Biochemist: The target is a nucleoid-associated protein from Candidatus Shapirobacteria.

Target sequence: MIDFSKFRRAPEQIGQKAKMAGQMFKIQKELAGVTTEYEEKGIKVVIKGGGLINAPKIKELEFEGEVEDKDIVEIINKALKESHQKSLKKLKEVSGDLQGMAGV

Starting binder: SIDELDRELDRAIKRFQKALRRLLRALNNPGASEEEIIEILKELRKVFREIIKVLFKLEVAIEEEEEESS

Structural biologist: All structures and outcomes here are computed predictions, untested by experiment.

Biochemist: The first mutant carries L20->I and I38->R. Binder L20 touches target M101 and A102, and binder I38 meets target H84. What happens?

Structural biologist: Predicted affinity is essentially unchanged, so the starting design remains the current lead. I20 trades target M101 for L98, while R38 finds no lasting partner. The H84 contact seems dispensable here.

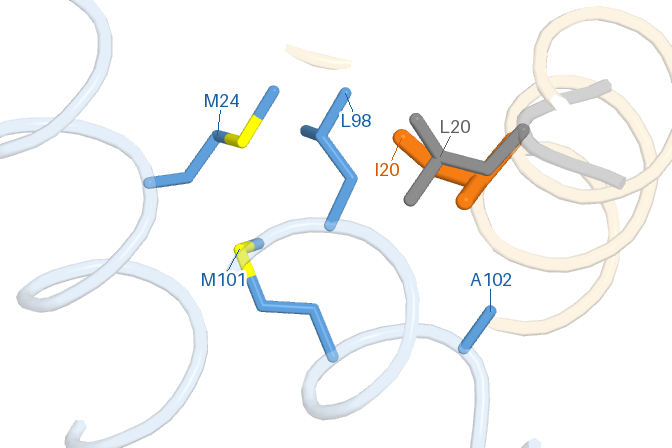
L20->I near target L98, M101 and A102, with the old side chain gray, the new one orange and target residues blue. Only one of the repeated predictions is pictured each time, with dashes for its possible hydrogen bonds; only those that persist from model to model count as bonds in the text.

Biochemist: What about R45->I with F48->M? Both original residues touch target I53, and F48 also reaches M24 and F25.

Structural biologist: The pair is predicted to destabilize the complex. I45 keeps target I53, but M48 loses it. Weaker packing is plausible, though either substitution could be responsible.

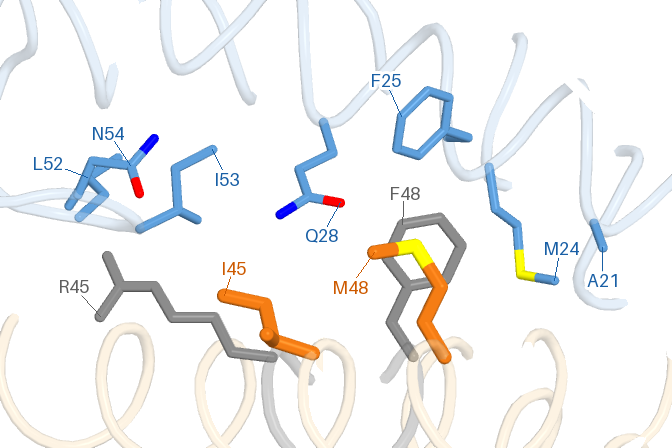
F48->M and R45->I beside target M24, F25 and I53.

Biochemist: Next is E59->S, where the glutamate touches target F7 and forms a salt bridge with K6.

Structural biologist: Predicted affinity holds about level. Serine retains only target F7, suggesting that the salt bridge adds little.

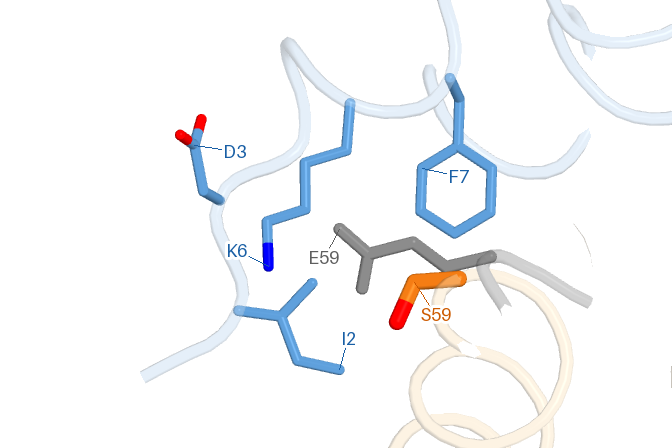
E59->S beside target K6 and F7.

Biochemist: And L41->R with I52->Y? Binder L41 only grazes target L52 and L91, while I52 rests against target I2 and F25.

Structural biologist: Predicted affinity is far higher, and this becomes the current lead. R41 lies along a target loop, hydrogen bonding to the backbone of G51 and N54. Y52 keeps the old contacts and adds a hydrogen bond to the target's M1 backbone. Both probably satisfy polar groups that aliphatic side chains cannot, but their shares are unresolved.

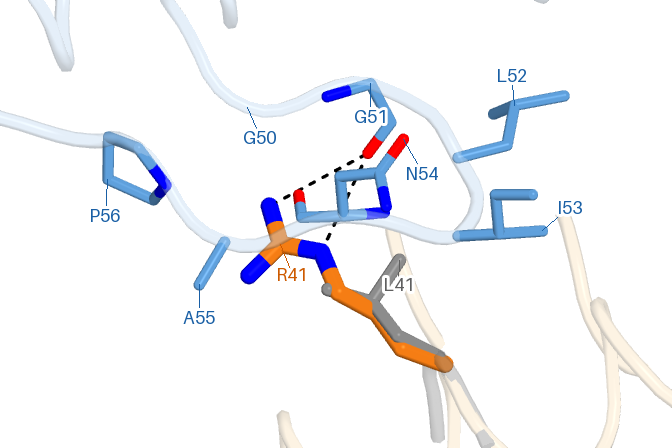
L41->R at the target's G50 to P56 loop, with the old binder overlaid on the new pose.

Biochemist: How does F48->A fare? The ring sits among target M24, F25, Q28, L52 and I53.

Structural biologist: It is predicted to destabilize the complex. Alanine scarcely reaches the target, probably leaving this largely hydrophobic pocket underfilled.

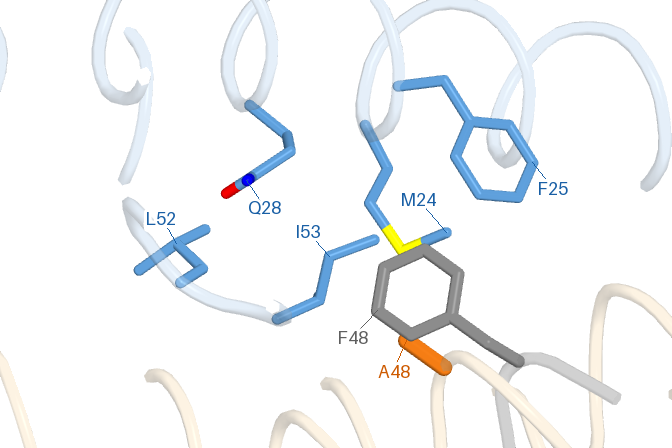
F48->A amid target M24, F25, Q28, L52 and I53.

Biochemist: Consider Y52->K with E59->D. Y52 engages target M1, I2 and F25, and E59 engages K6 and F7.

Structural biologist: Predicted affinity is lower. Binder K52 keeps only target F25, and D59 has no stable contact. Since serine was tolerated at 59 earlier, I suspect the loss of tyrosine's ring and hydrogen bond matters more.

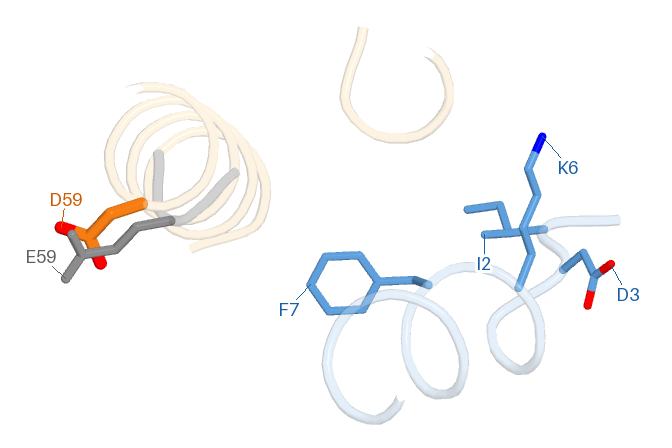
E59->D near target K6 and F7.

Biochemist: What of Q17->F in the binder's first helix? In the current lead, the glutamine just brushes target M20.

Structural biologist: This is predicted to stabilize the complex and becomes the current lead. The ring contacts target M20, M24, L98, Q99 and A102, probably burying a mostly nonpolar surface that glutamine left underused.

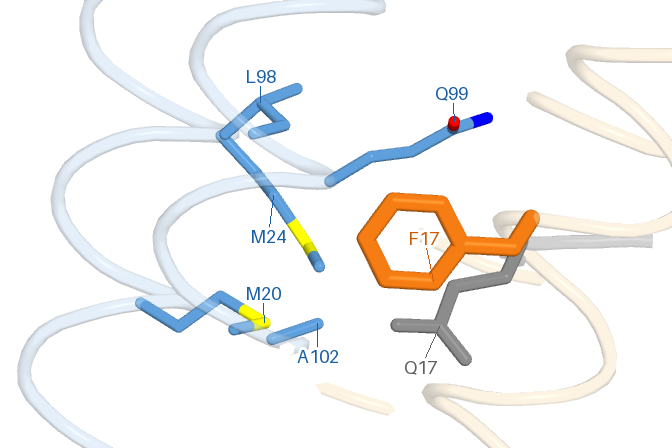
Q17->F among target M20, M24, L98, Q99 and A102.

Biochemist: Now R41->G. The arginine runs along the target's G50 to A55 loop, hydrogen bonding to the backbone of G50 and G51.

Structural biologist: Predicted affinity is far lower. Glycine retains only a faint contact with target L52, and binder L27 loses its backbone hydrogen bond to target H84. This lone substitution marks R41 as a likely anchor, though glycine may also loosen the helix.

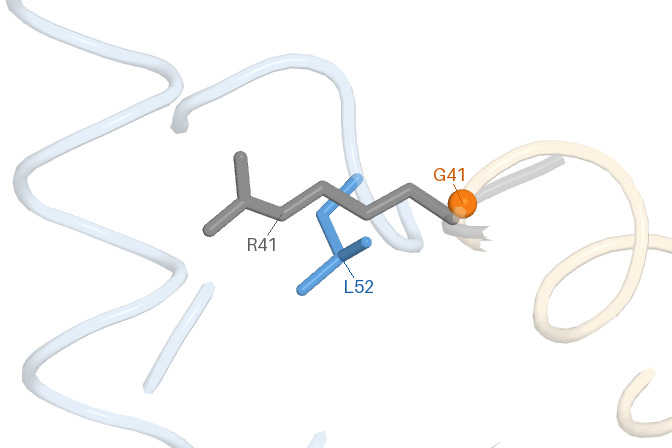
R41->G near target L52, with the old binder overlaid on the new pose.

Biochemist: Another mutant combines D6->S, L24->F, L58->M and E63->D. On the target, D6 meets I14 and pairs with K17, L24 touches L91 and K92, L58 touches F7 and I14, and E63 skims K6.

Structural biologist: Together they are predicted to destabilize the complex greatly. S6 replaces the salt bridge with a hydrogen bond, D63 gains a salt bridge to target K6, and F24 and M58 keep the same partners. Binder F17 loses target M24 and Q99, but the contacts don't readily explain so large a drop.

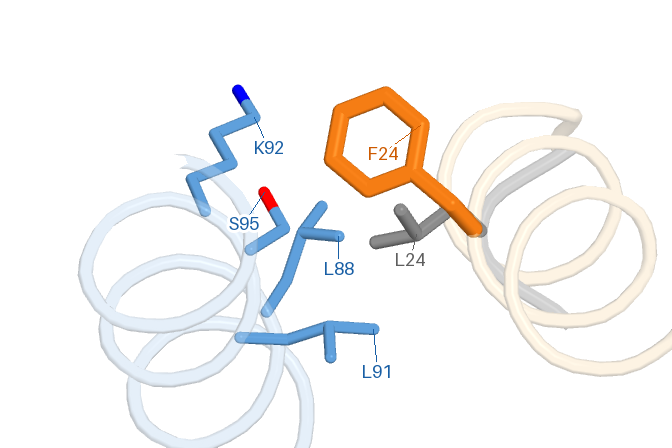
L24->F beside target L88, L91, K92 and S95.

Biochemist: And F17->Y, in the patch formed by target M20, M24, L98, Q99 and A102?

Structural biologist: Predicted affinity is lower. Tyrosine keeps all but Q99. Its hydroxyl may be costly to bury in such nonpolar surroundings.

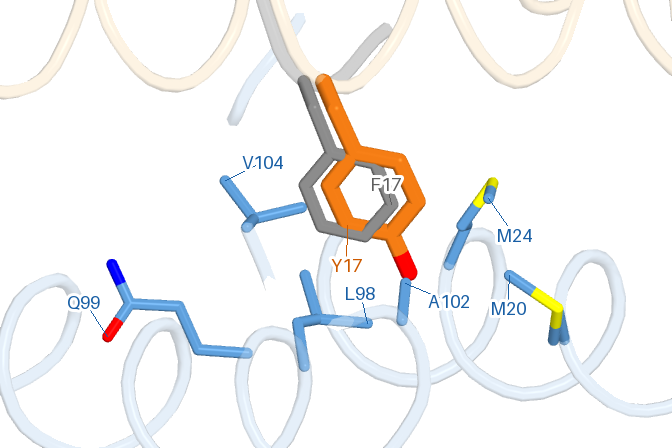
F17->Y among target M20, M24, L98, Q99 and A102.

Biochemist: Take D6->A, L9->Y, N28->Y and R41->H. D6 touches target I14 and K17, L9 also meets K17, N28 meets L88, and R41 holds the target loop.

Structural biologist: Predicted affinity falls sharply, and no reliable binding arrangement emerges, so new contacts can't be assigned. Losing R41 is a plausible cause, given the glycine result, but the others may contribute.

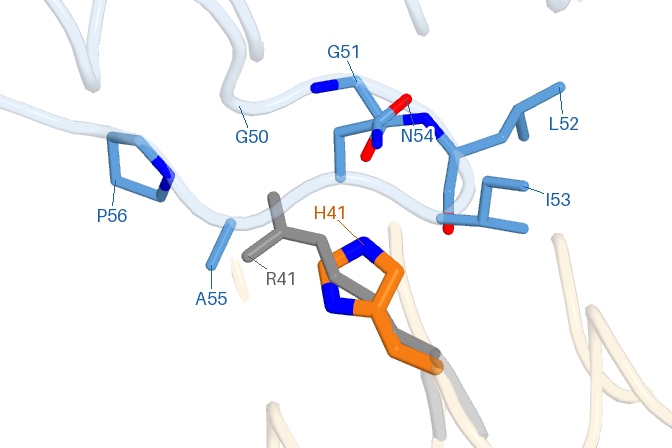
R41->H at the target's G50 to P56 loop, with the mutant overlaid on the earlier pose.

Biochemist: What about L24->I, N28->D, F48->L and I51->M? On the target, L24 contacts L91 and K92, N28 contacts L88, F48 fills the pocket around F25 and I53, and I51 touches F25.

Structural biologist: The combination is predicted to stabilize the complex, making it the current lead. I24 keeps the same partners, and D28 adds a salt bridge to target K92. L48 retains target F25, Q28 and I53, while M51 spreads over A21, M24 and F25. Charge pairing and repacking may both help, and position 48 evidently needn't be aromatic.

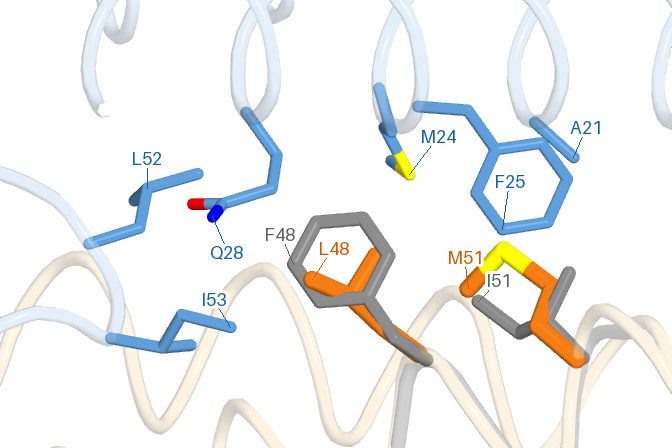
F48->L and I51->M against target A21, M24, F25, Q28 and I53.

Biochemist: Then L9->Y with L58->W? L9 lies against target K17, and L58 against target F7.

Structural biologist: Here predicted affinity is lower. Y9 hydrogen bonds to the target's K17 backbone, and W58 leaves F7 for I14 and K17. Binder D6 and I13 lose target I14 and K17 respectively, so the bulky rings may be crowding their neighbors.

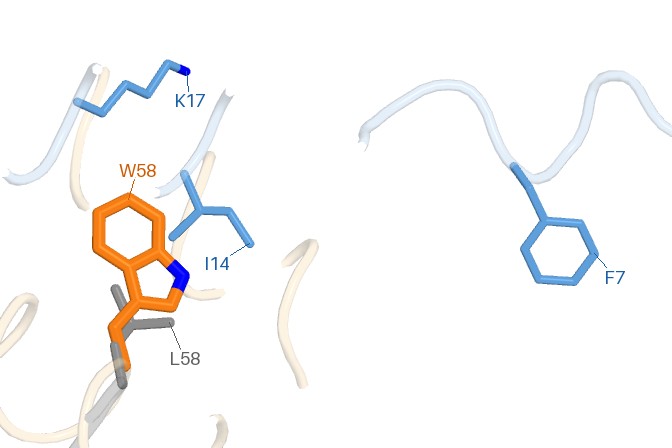
L58->W near target F7, I14 and K17.

Biochemist: How about L23->Q? That leucine touches target L52 and L91.

Structural biologist: Predicted affinity hardly moves. Glutamine keeps both partners and hydrogen bonds to the target's L52 backbone, but binder R41 loses its bond to target G50. Gain and loss may cancel.

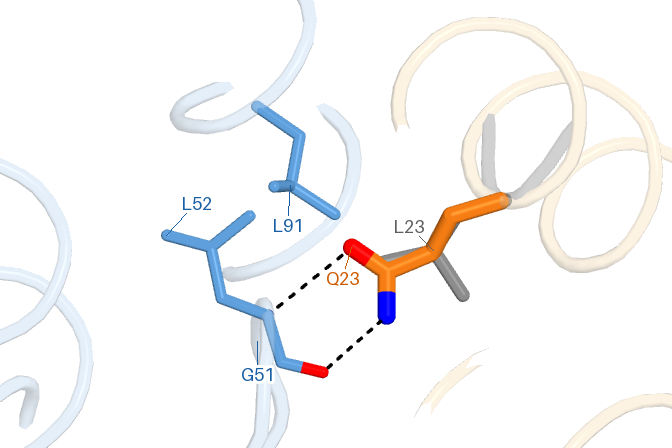
L23->Q beside target G51, L52 and L91.

Biochemist: Next come F16->W, D28->Y, R41->W and M51->I. On the target, F16 touches M24, L52 and L98, D28 meets L88 and pairs with K92, R41 grips the loop, and M51 covers A21, M24 and F25.

Structural biologist: A large destabilization is predicted. W41 touches target Q28, L31 and I53 but makes none of arginine's backbone hydrogen bonds, and Y28 forfeits the salt bridge. W16 and I51 keep only target M24, although W16 adds a hydrogen bond to Q28. The lost polar contacts are likely contributors, but none is isolated.

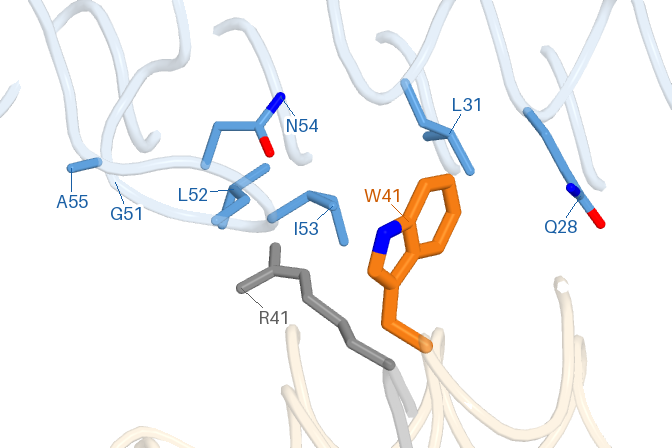
R41->W near target Q28, L31 and I53.

Biochemist: And L9->M, I13->W, L20->Q and D28->Y? L9 and I13 touch target K17, L20 touches S95, and D28 engages L88 and K92.

Structural biologist: Predicted affinity is much lower, and the binder can't be placed with any certainty. Bulk at 13, polarity at 20 or the missing charge at 28 could each contribute.

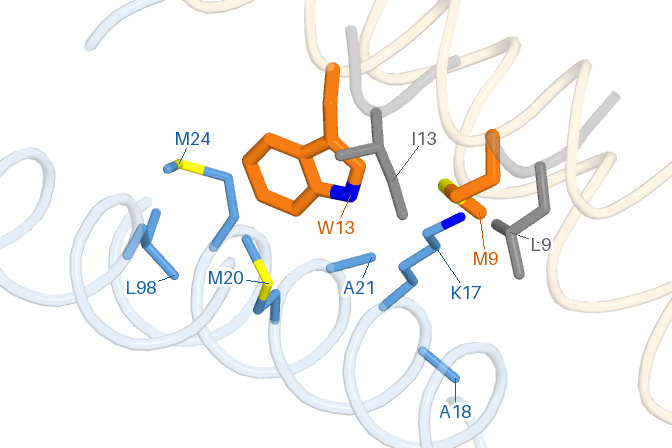
I13->W and L9->M near target K17, M20 and M24.

Biochemist: What about F56->K with I62->F? F56 hardly reaches target M1 and I2, and I62 touches F7.

Structural biologist: The predicted stability is about the same. K56 touches target I2, and F62 extends across F7, A10, P11 and I14. Binder E66 loses its salt bridge to target R9, perhaps offsetting the extra packing.

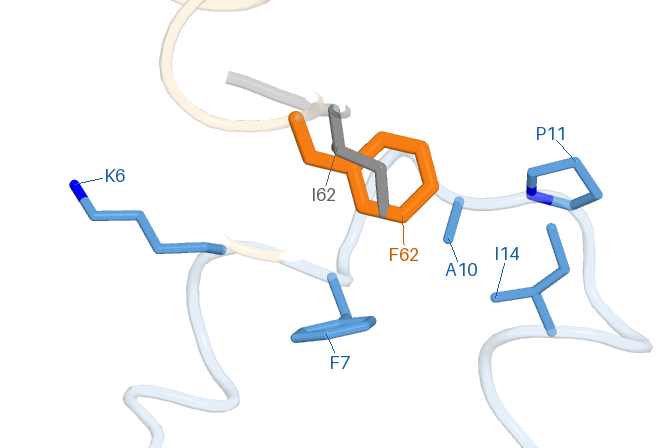
I62->F beside target F7, A10, P11 and I14.

Biochemist: Which design is best overall?

Structural biologist: The one carrying Q17->F, L24->I, N28->D, L41->R, F48->L, I51->M and I52->Y, with predicted affinity far above the start.

Final binder: SIDELDRELDRAIKRFFKALRRLIRALDNPGASEEEIIEIRKELRKVLREMYKVLFKLEVAIEEEEEESS

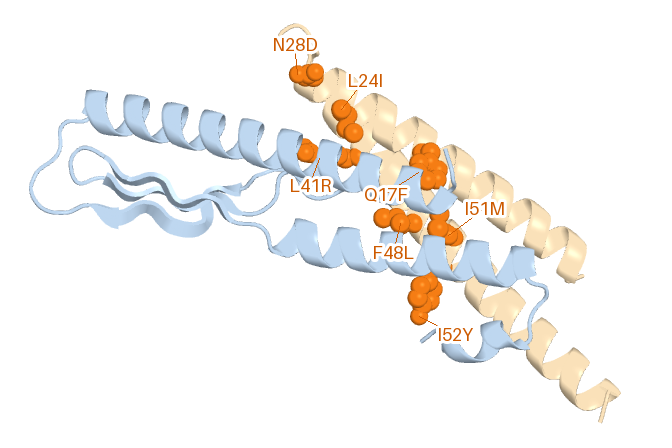
The final complex, with the target pale blue, the binder pale orange and side chains that differ from the start as orange spheres.

Biochemist: So what does this target want from a binder?

Structural biologist: The predictions most clearly favor arginine at binder position 41, hydrogen bonding to the target backbone around G50 and G51, and phenylalanine at 17, against target M20, M24 and L98. Position 48 wants a substantial hydrophobic side chain, such as leucine, between target F25 and I53. Tyrosine at 52 near the target's N-terminus, methionine at 51 over target A21 to F25, and aspartate at 28 facing target K92 are also favored, though only tested in combinations.

Binder positions 23 and 59 tolerate glutamine and serine respectively, and extra contacts alone don't ensure a predicted gain. The predictions argue against replacing R41, shrinking 48 to alanine or adding a hydroxyl at 17, and more tentatively against bulky rings at 9, 13 and 58, near target K17.